# A nanobody against a Burkholderiales helix-turn-helix protein

The starting design is a nanobody that sets all three CDR loops against a helix-turn-helix domain-containing protein from Burkholderiales. The structures are models, and every effect on binding is a prediction drawn from them rather than a measurement.

Target sequence: MFDYLSCSTTRSRIVTKEQIINMKIGKVIARKRKIAGYTQEEVAEHLGIGSEAYSRIERGLISPGILKLYELADLFKCGVESFLIEGSRRSSDQAEYISQMIAKNSVVDRQLIIALVEKLSRHLLRKGSKAQKETDDSFMV

Starting nanobody: QVQLVESGGGLVQAEGSLRLSCLVSGDVEDDDTLGWYRQAPGKQREFVARIGGFGITKYADSVRGRFTISKDNSKKTLYLQMGSLQPEDTAVYYCRLIDNGRYWGQGTQVTVSS

In silico complex, binder last:
């Protein structure tokens, strides 16, 4: 058996933690730009950098540094922390992201959004419980 | 790699309507910004309209109210609905992927006769 194969099964390029973080931040930056309605060229001009350099930031090929994140936050009219929390798997960060998304909605629209989220969450929990219950029944044979 | 193929150009009389299509293939995301540009004889290529991933549109002043940009992500197709056409709208119309590179279609001729 290939116990040493576990090292060789990573024969794809190794993705560092830095690259993963840069890709997550870059995706959030791109989403905020698109929500604000800017092209990459327009953002690059505001930052005083080339369009290709900016494109690399969005693709996660280079880190944008803290000062650039503050400049982008000002341009996109968002908190600088949002670049860090929106890709997070932590439920508290996900909740903060949802809060920021709906802050500009009317009270009526927020109530609708909350109702839909609640119904979907209950549905997904019920579906998961049903699947586990079916699995448990098969073990009782 | 990205490919853009325009279609729907032709000859139309003034005040007429025409719909352009652009089939998009390759490494393009549903929320990427796509647009239309045009080049009249003897003039520089100019911006016409663009649409972002959240439906945010921008139009050149000369076409606002007459042209409508849209896209269908399931068909990978960008559209330009042109109404109230005038002879000044005569040009080669180009589809463009605006972000992450400079990808252009080959263009489609629109000719508006008076």
């Amino acid at each position: 058996m290939f116990d040493y194969l576990s090292c060789s099964t990573t024969r794809s390029r190794i993705v560092t933690k830095e690259q993963i973080i840069n890709m997550k931040i870059g995706k959030v930056i791109a989403r905020k730009r698109k929500i604000a309605g800017y092209t990459q060229e327009e953002v690059a001009e505001h930052l005083g950098i080339g369009s290709e350099a900016y494109s690399r930031i969005e693709r996660g090929l280079i880190s944008p540094g803290i000062l650039k994140l503050y400049e982008l936050a000002d341009l996109f009219k968002c908190g600088v922390e949002s670049f860090l929390i929106e890709g997070s798997r932590r439920s508290s960060d996900q909740a903060e992201y949802i809060s920021q998304m709906i802050a500009k909605n009317s009270v009526v629209d927020r109530q609708l959004i909350i109702a839909l989220v609640e119904k979907l969450s209950r549905h997904l929990l019920r579906k998961g419980s049903k699947a586990q219950k079916e699995t448990d029944d098969s073990f009782m044979v | 790699q990205v490919q853009l193929v325009e279609s729907g150009g032709g000859l139309v009389q003034a005040e007429g309507s025409l719909r352009l299509s652009c089939l998009v293939s390759g490494d393009v995301e549903d929320d990427d910004t796509l647009g239309w540009y045009r080049q009249a004889p003897g003039k520089q290529r100019e911006f016409v309209a663009r649409i972002g991933g959240f439906g945010i549109t921008k139009y050149a002043d000369s076409v606002r109210g007459r042209f409508t940009i849209s896209k269908d992500n399931s068909k990978k197709t960008l559209y330009l609905q042109m109404g109230s056409l005038q002879p000044e709208d005569t040009a080669v119309y180009y589809c463009r992927l605006i972000d992450n590179g400079r990808y252009w279609g080959q263009g489609t001729q629109v000719t508006v006769s008076s």

Numbering runs sequentially along each chain, not by an antibody scheme. The site spans the end of a target helix (Arg33 to Ala36), a short loop (Gly37 to Thr39) and nearby helical residues.

In CDR1, Asp31 and Asp32 form salt bridges with target Lys34. In CDR2, Phe54 and Ile56 lie against the helix end, while Arg50 and Lys58 pair with target Glu42. In CDR3, Ile98 rests on target Thr39, Asp99 pairs with target Arg33, and Asn100 hydrogen-bonds to target Gln40 and Ser55.

## The aspartates of CDR1 and CDR3

Trial 1. What happens on changing binder Asp31 to Asn?

Prediction: Computed binding goes down. Asp31 lies against target Lys34 and forms a salt bridge with it. Asn keeps the shape without the charge, which suggests that charge matters, although the variant has no reliable pose.

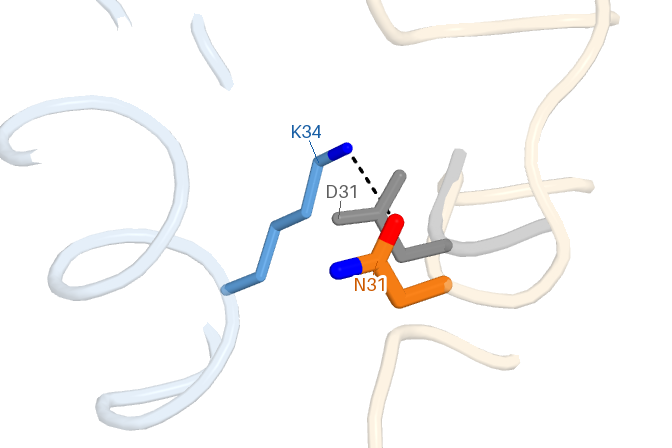
Asp31 to Asn near target Lys34, with the old side chain gray, the new one orange and the target's residues blue. Only one of the repeated predictions is pictured each time, with dashes for its possible hydrogen bonds; the text goes by what most predictions agree on, which may be fewer bonds.

Trial 2. How does changing binder Asp99 to Gly fare?

Prediction: It ranks lower. Asp99 pairs with target Arg33, rests on Gln40 and hydrogen-bonds to its backbone. The variant's placement is uncertain, but Gly has no side chain for these jobs and may also loosen CDR3.

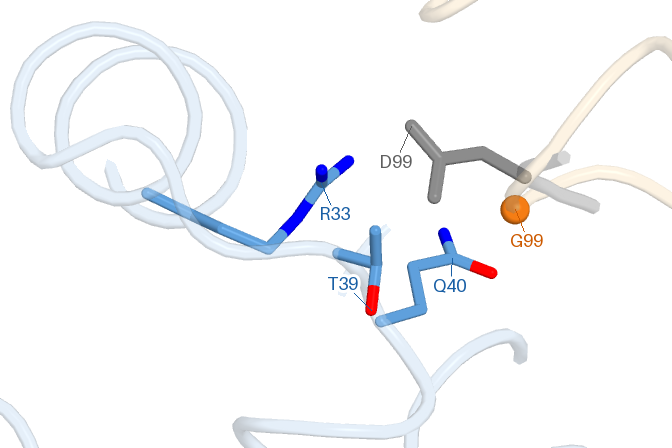
Asp99 to Gly, laid onto the earlier design's pose, with target Arg33, Thr39 and Gln40.

Trial 3. What about binder Asp31 to His?

Prediction: The variant is predicted to bind worse, and its position on the target is unresolved. Like Asn, His offers target Lys34 no negative charge, a likely shared cause.

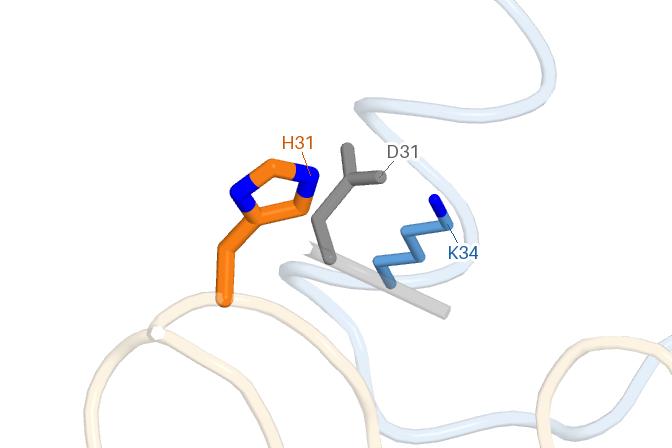
Asp31 to His near target Lys34.

## The helix end and the adjoining loop

Trial 4. In CDR2, what follows from changing Ile56 to Asn?

Prediction: The change is predicted to be tolerated, ranking about level with the start, which remains the running best. Ile56 sits against target Ile35 and Gly37. Asn yields no dependable pose, so what replaces that packing is unknown.

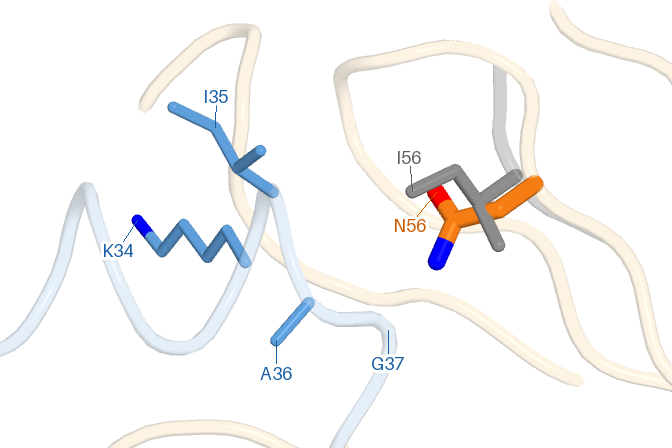
Ile56 to Asn beside target Lys34 to Gly37.

Trial 5. And binder Ile56 to His?

Prediction: This design ranks higher and becomes the running best. Where Ile only packs, His hydrogen-bonds to the backbone of target Ile35 and lies against Ala36 and Gly37. Helix ends often expose backbone carbonyls. Since polar Asn brings no gain, the ring's reach and shape probably count too.

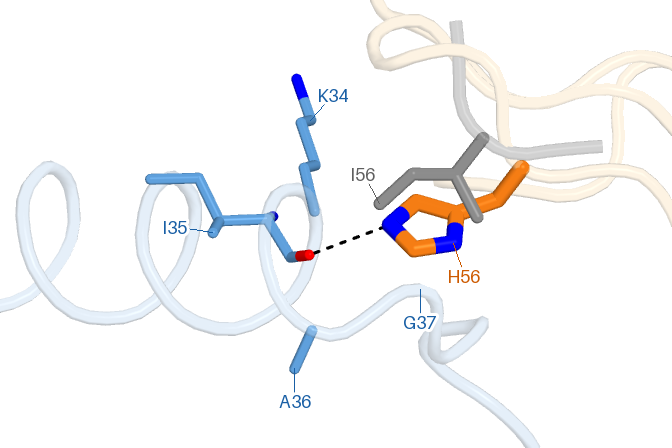
Ile56 to His beside target Lys34 to Gly37.

Trial 6. What does changing binder Thr33 to Asp do?

Prediction: It is predicted to be damaging. Thr33 only grazes target Arg33 and Thr39, and the Asp variant cannot be placed with confidence. A nearby arginine is apparently not enough to make an acid welcome.

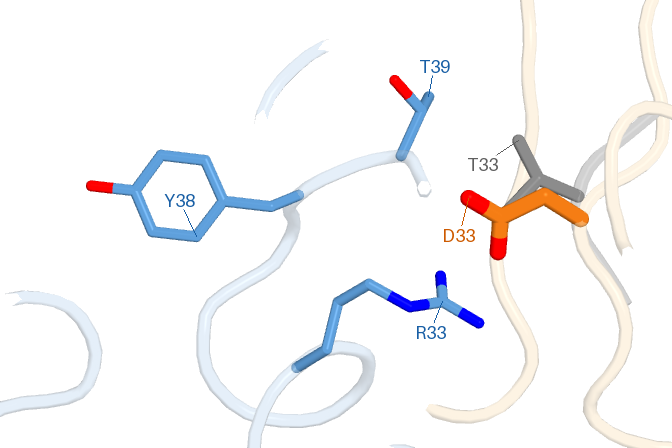
Thr33 to Asp near target Arg33, Tyr38 and Thr39.

Trial 7. How does binder His56 to Pro compare?

Prediction: Computed binding goes down, so His stays. The pose is uncertain, but Pro cannot donate the hydrogen bond that His makes to target Ile35, and it may distort CDR2.

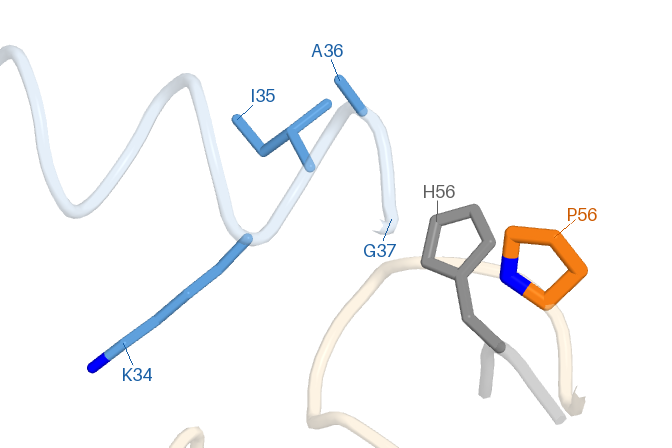
His56 to Pro beside target Lys34 to Gly37.

## Around target Thr39 and Gln40

Trial 8. What comes of changing binder Asp99 to Glu?

Prediction: The design is predicted to bind better and is the new running best. Glu keeps the salt bridge to target Arg33, gives up the Gln40 contacts and comes near the like-charged target Glu58. Meanwhile, binder Asn100 gains packing against target Arg59. The longer side chain may let CDR3 settle more comfortably.

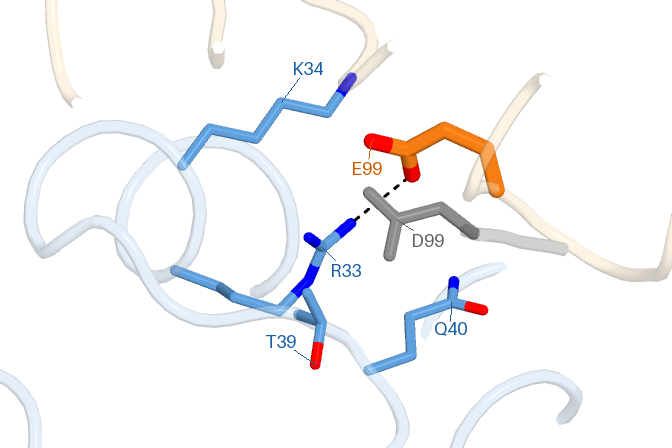
Asp99 to Glu with target Arg33, Lys34, Thr39 and Gln40.

Trial 9. What is the effect of binder Arg50 to Gln?

Prediction: The variant ranks lower. Arg50, in CDR2, lies along target Thr39 and forms a salt bridge with Glu42. Shorter, neutral Gln loses the bridge and only brushes Thr39, so both charge and reach probably contribute.

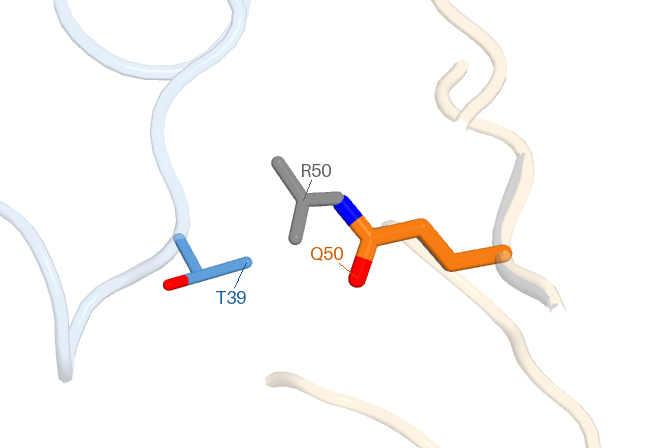
Arg50 to Gln near target Thr39, with the old binder laid onto the new pose.

Trial 10. In CDR3, what about Ile98 to Leu?

Prediction: The change is predicted to be advantageous and joins the running best. Ile rests against target Thr39, whereas Leu only skims Thr39 and Gln40. These contacts do not explain the gain.

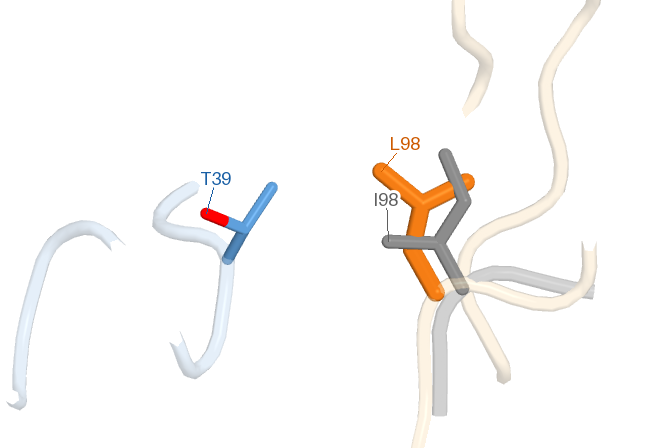
Ile98 to Leu near target Thr39.

Trial 11. With Leu98 in place, what happens on changing binder Glu99 to Asp?

Prediction: This version is predicted to bind worse. Asp keeps the bridge to target Arg33, adds one to Lys34 and no longer sits close to target Glu58. That looks favorable, so charge pairing alone does not account for the result.

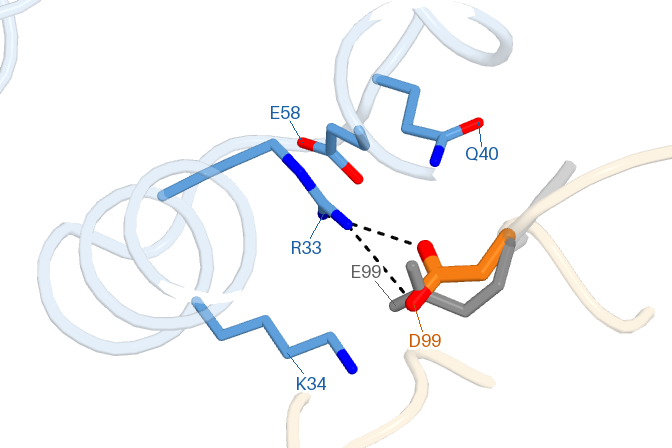
Glu99 to Asp with target Arg33, Lys34, Gln40 and Glu58.

## Facing target Arg33 and Lys34

Trial 12. How does binder Thr33 to Phe fare?

Prediction: Computed binding goes up, and Phe enters the running best. Thr33 makes only glancing contact with target Arg33, while the ring spreads across target Lys34, Gly37, Tyr38 and Thr39. Glycine leaves the loop backbone exposed, which plausibly suits a broad, flat side chain.

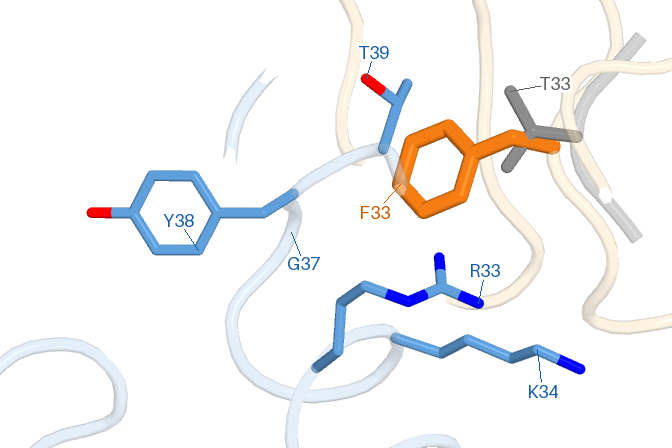
Thr33 to Phe with target Arg33, Lys34 and Gly37 to Thr39.

Trial 13. What does binder Asp31 to Pro do?

Prediction: The design ranks far lower. Pro makes no lasting target contact, so the packing and salt bridge with Lys34 disappear. Binder Asp32 also loses its bridge to Lys34, His56 leaves target Ala36, and Glu99 moves away from target Glu58. Beyond removing a charge, Pro may reshape CDR1 and shift the binder.

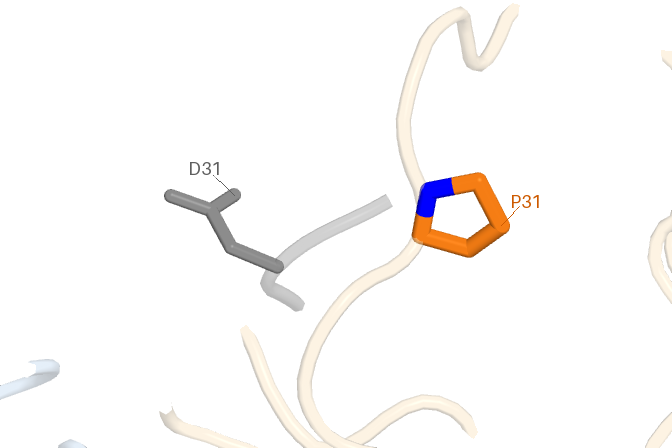
Asp31 to Pro, with the old binder laid onto the new pose and no target residue close enough to draw.

Trial 14. With Phe33 present, how does binder Glu99 to Asp compare?

Prediction: It is again predicted to bind worse. Asp bridges to target Lys34 as well as Arg33, and this time stays near target Glu58. Glu wins in each comparison, hinting that length matters more than an extra salt bridge.

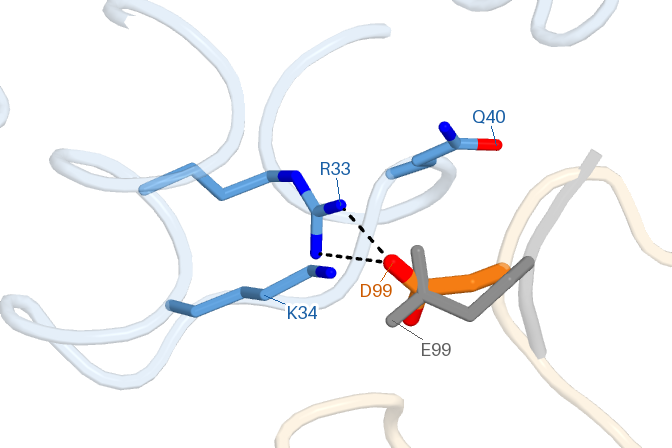
Glu99 to Asp with target Arg33, Lys34 and Gln40.

Trial 15. What follows from changing binder Phe33 to Ser?

Prediction: Computed binding goes down sharply. Small Ser only grazes target Arg33, and the packing on Lys34 and the loop is gone. This supports the inference that the ring's coverage is what helps.

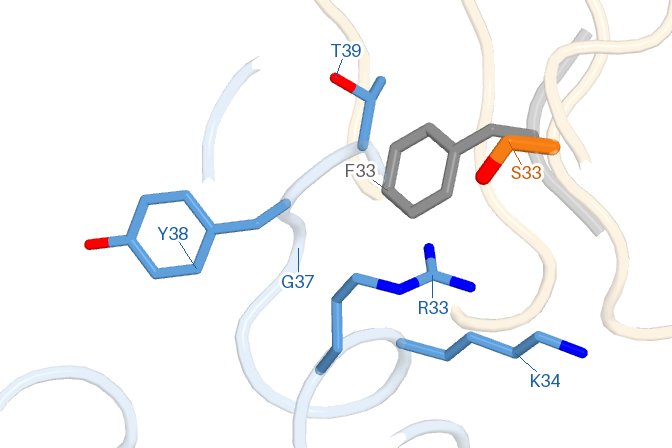
Phe33 to Ser with target Arg33, Lys34 and Gly37 to Thr39.

## The interface as a whole

The best design overall comes from trial 12 and carries Thr33 to Phe, Ile56 to His, Ile98 to Leu and Asp99 to Glu. It is predicted to bind far better than the start, with a confidently modelled interface.

Final nanobody: QVQLVESGGGLVQAEGSLRLSCLVSGDVEDDDFLGWYRQAPGKQREFVARIGGFGHTKYADSVRGRFTISKDNSKKTLYLQMGSLQPEDTAVYYCRLLENGRYWGQGTQVTVSS

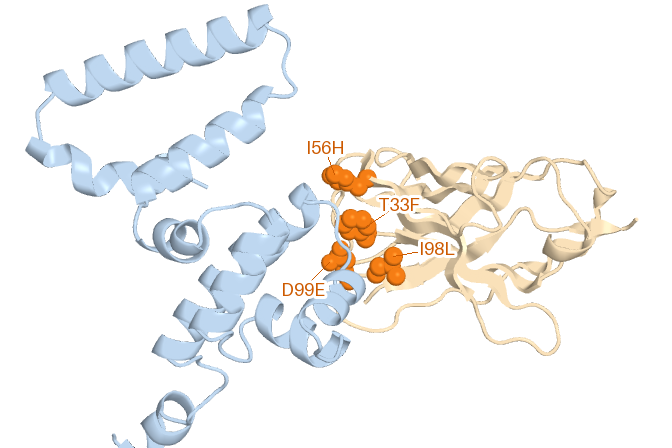
The final complex, with the target pale blue, the binder pale orange and side chains that differ from the start as orange spheres.

The predictions favor a binder that covers the target's helix end and loop while matching the charges on either side. Binder position 33 wants a broad ring, Phe, over the loop, and position 56 wants His, hydrogen-bonded to the backbone of target Ile35. Asp31 for target Lys34, Arg50 for target Glu42 and Glu99 for target Arg33 supply the charge pairs. Leu is preferred to Ile at 98, for unclear reasons. Binder Asp32, Phe54 and Asn100 also make contacts but remain untested.

The same predictions argue against removing the charge at binder positions 31 or 50, shortening Glu99, placing Ser or Asp at 33, and putting Pro at 31 or 56.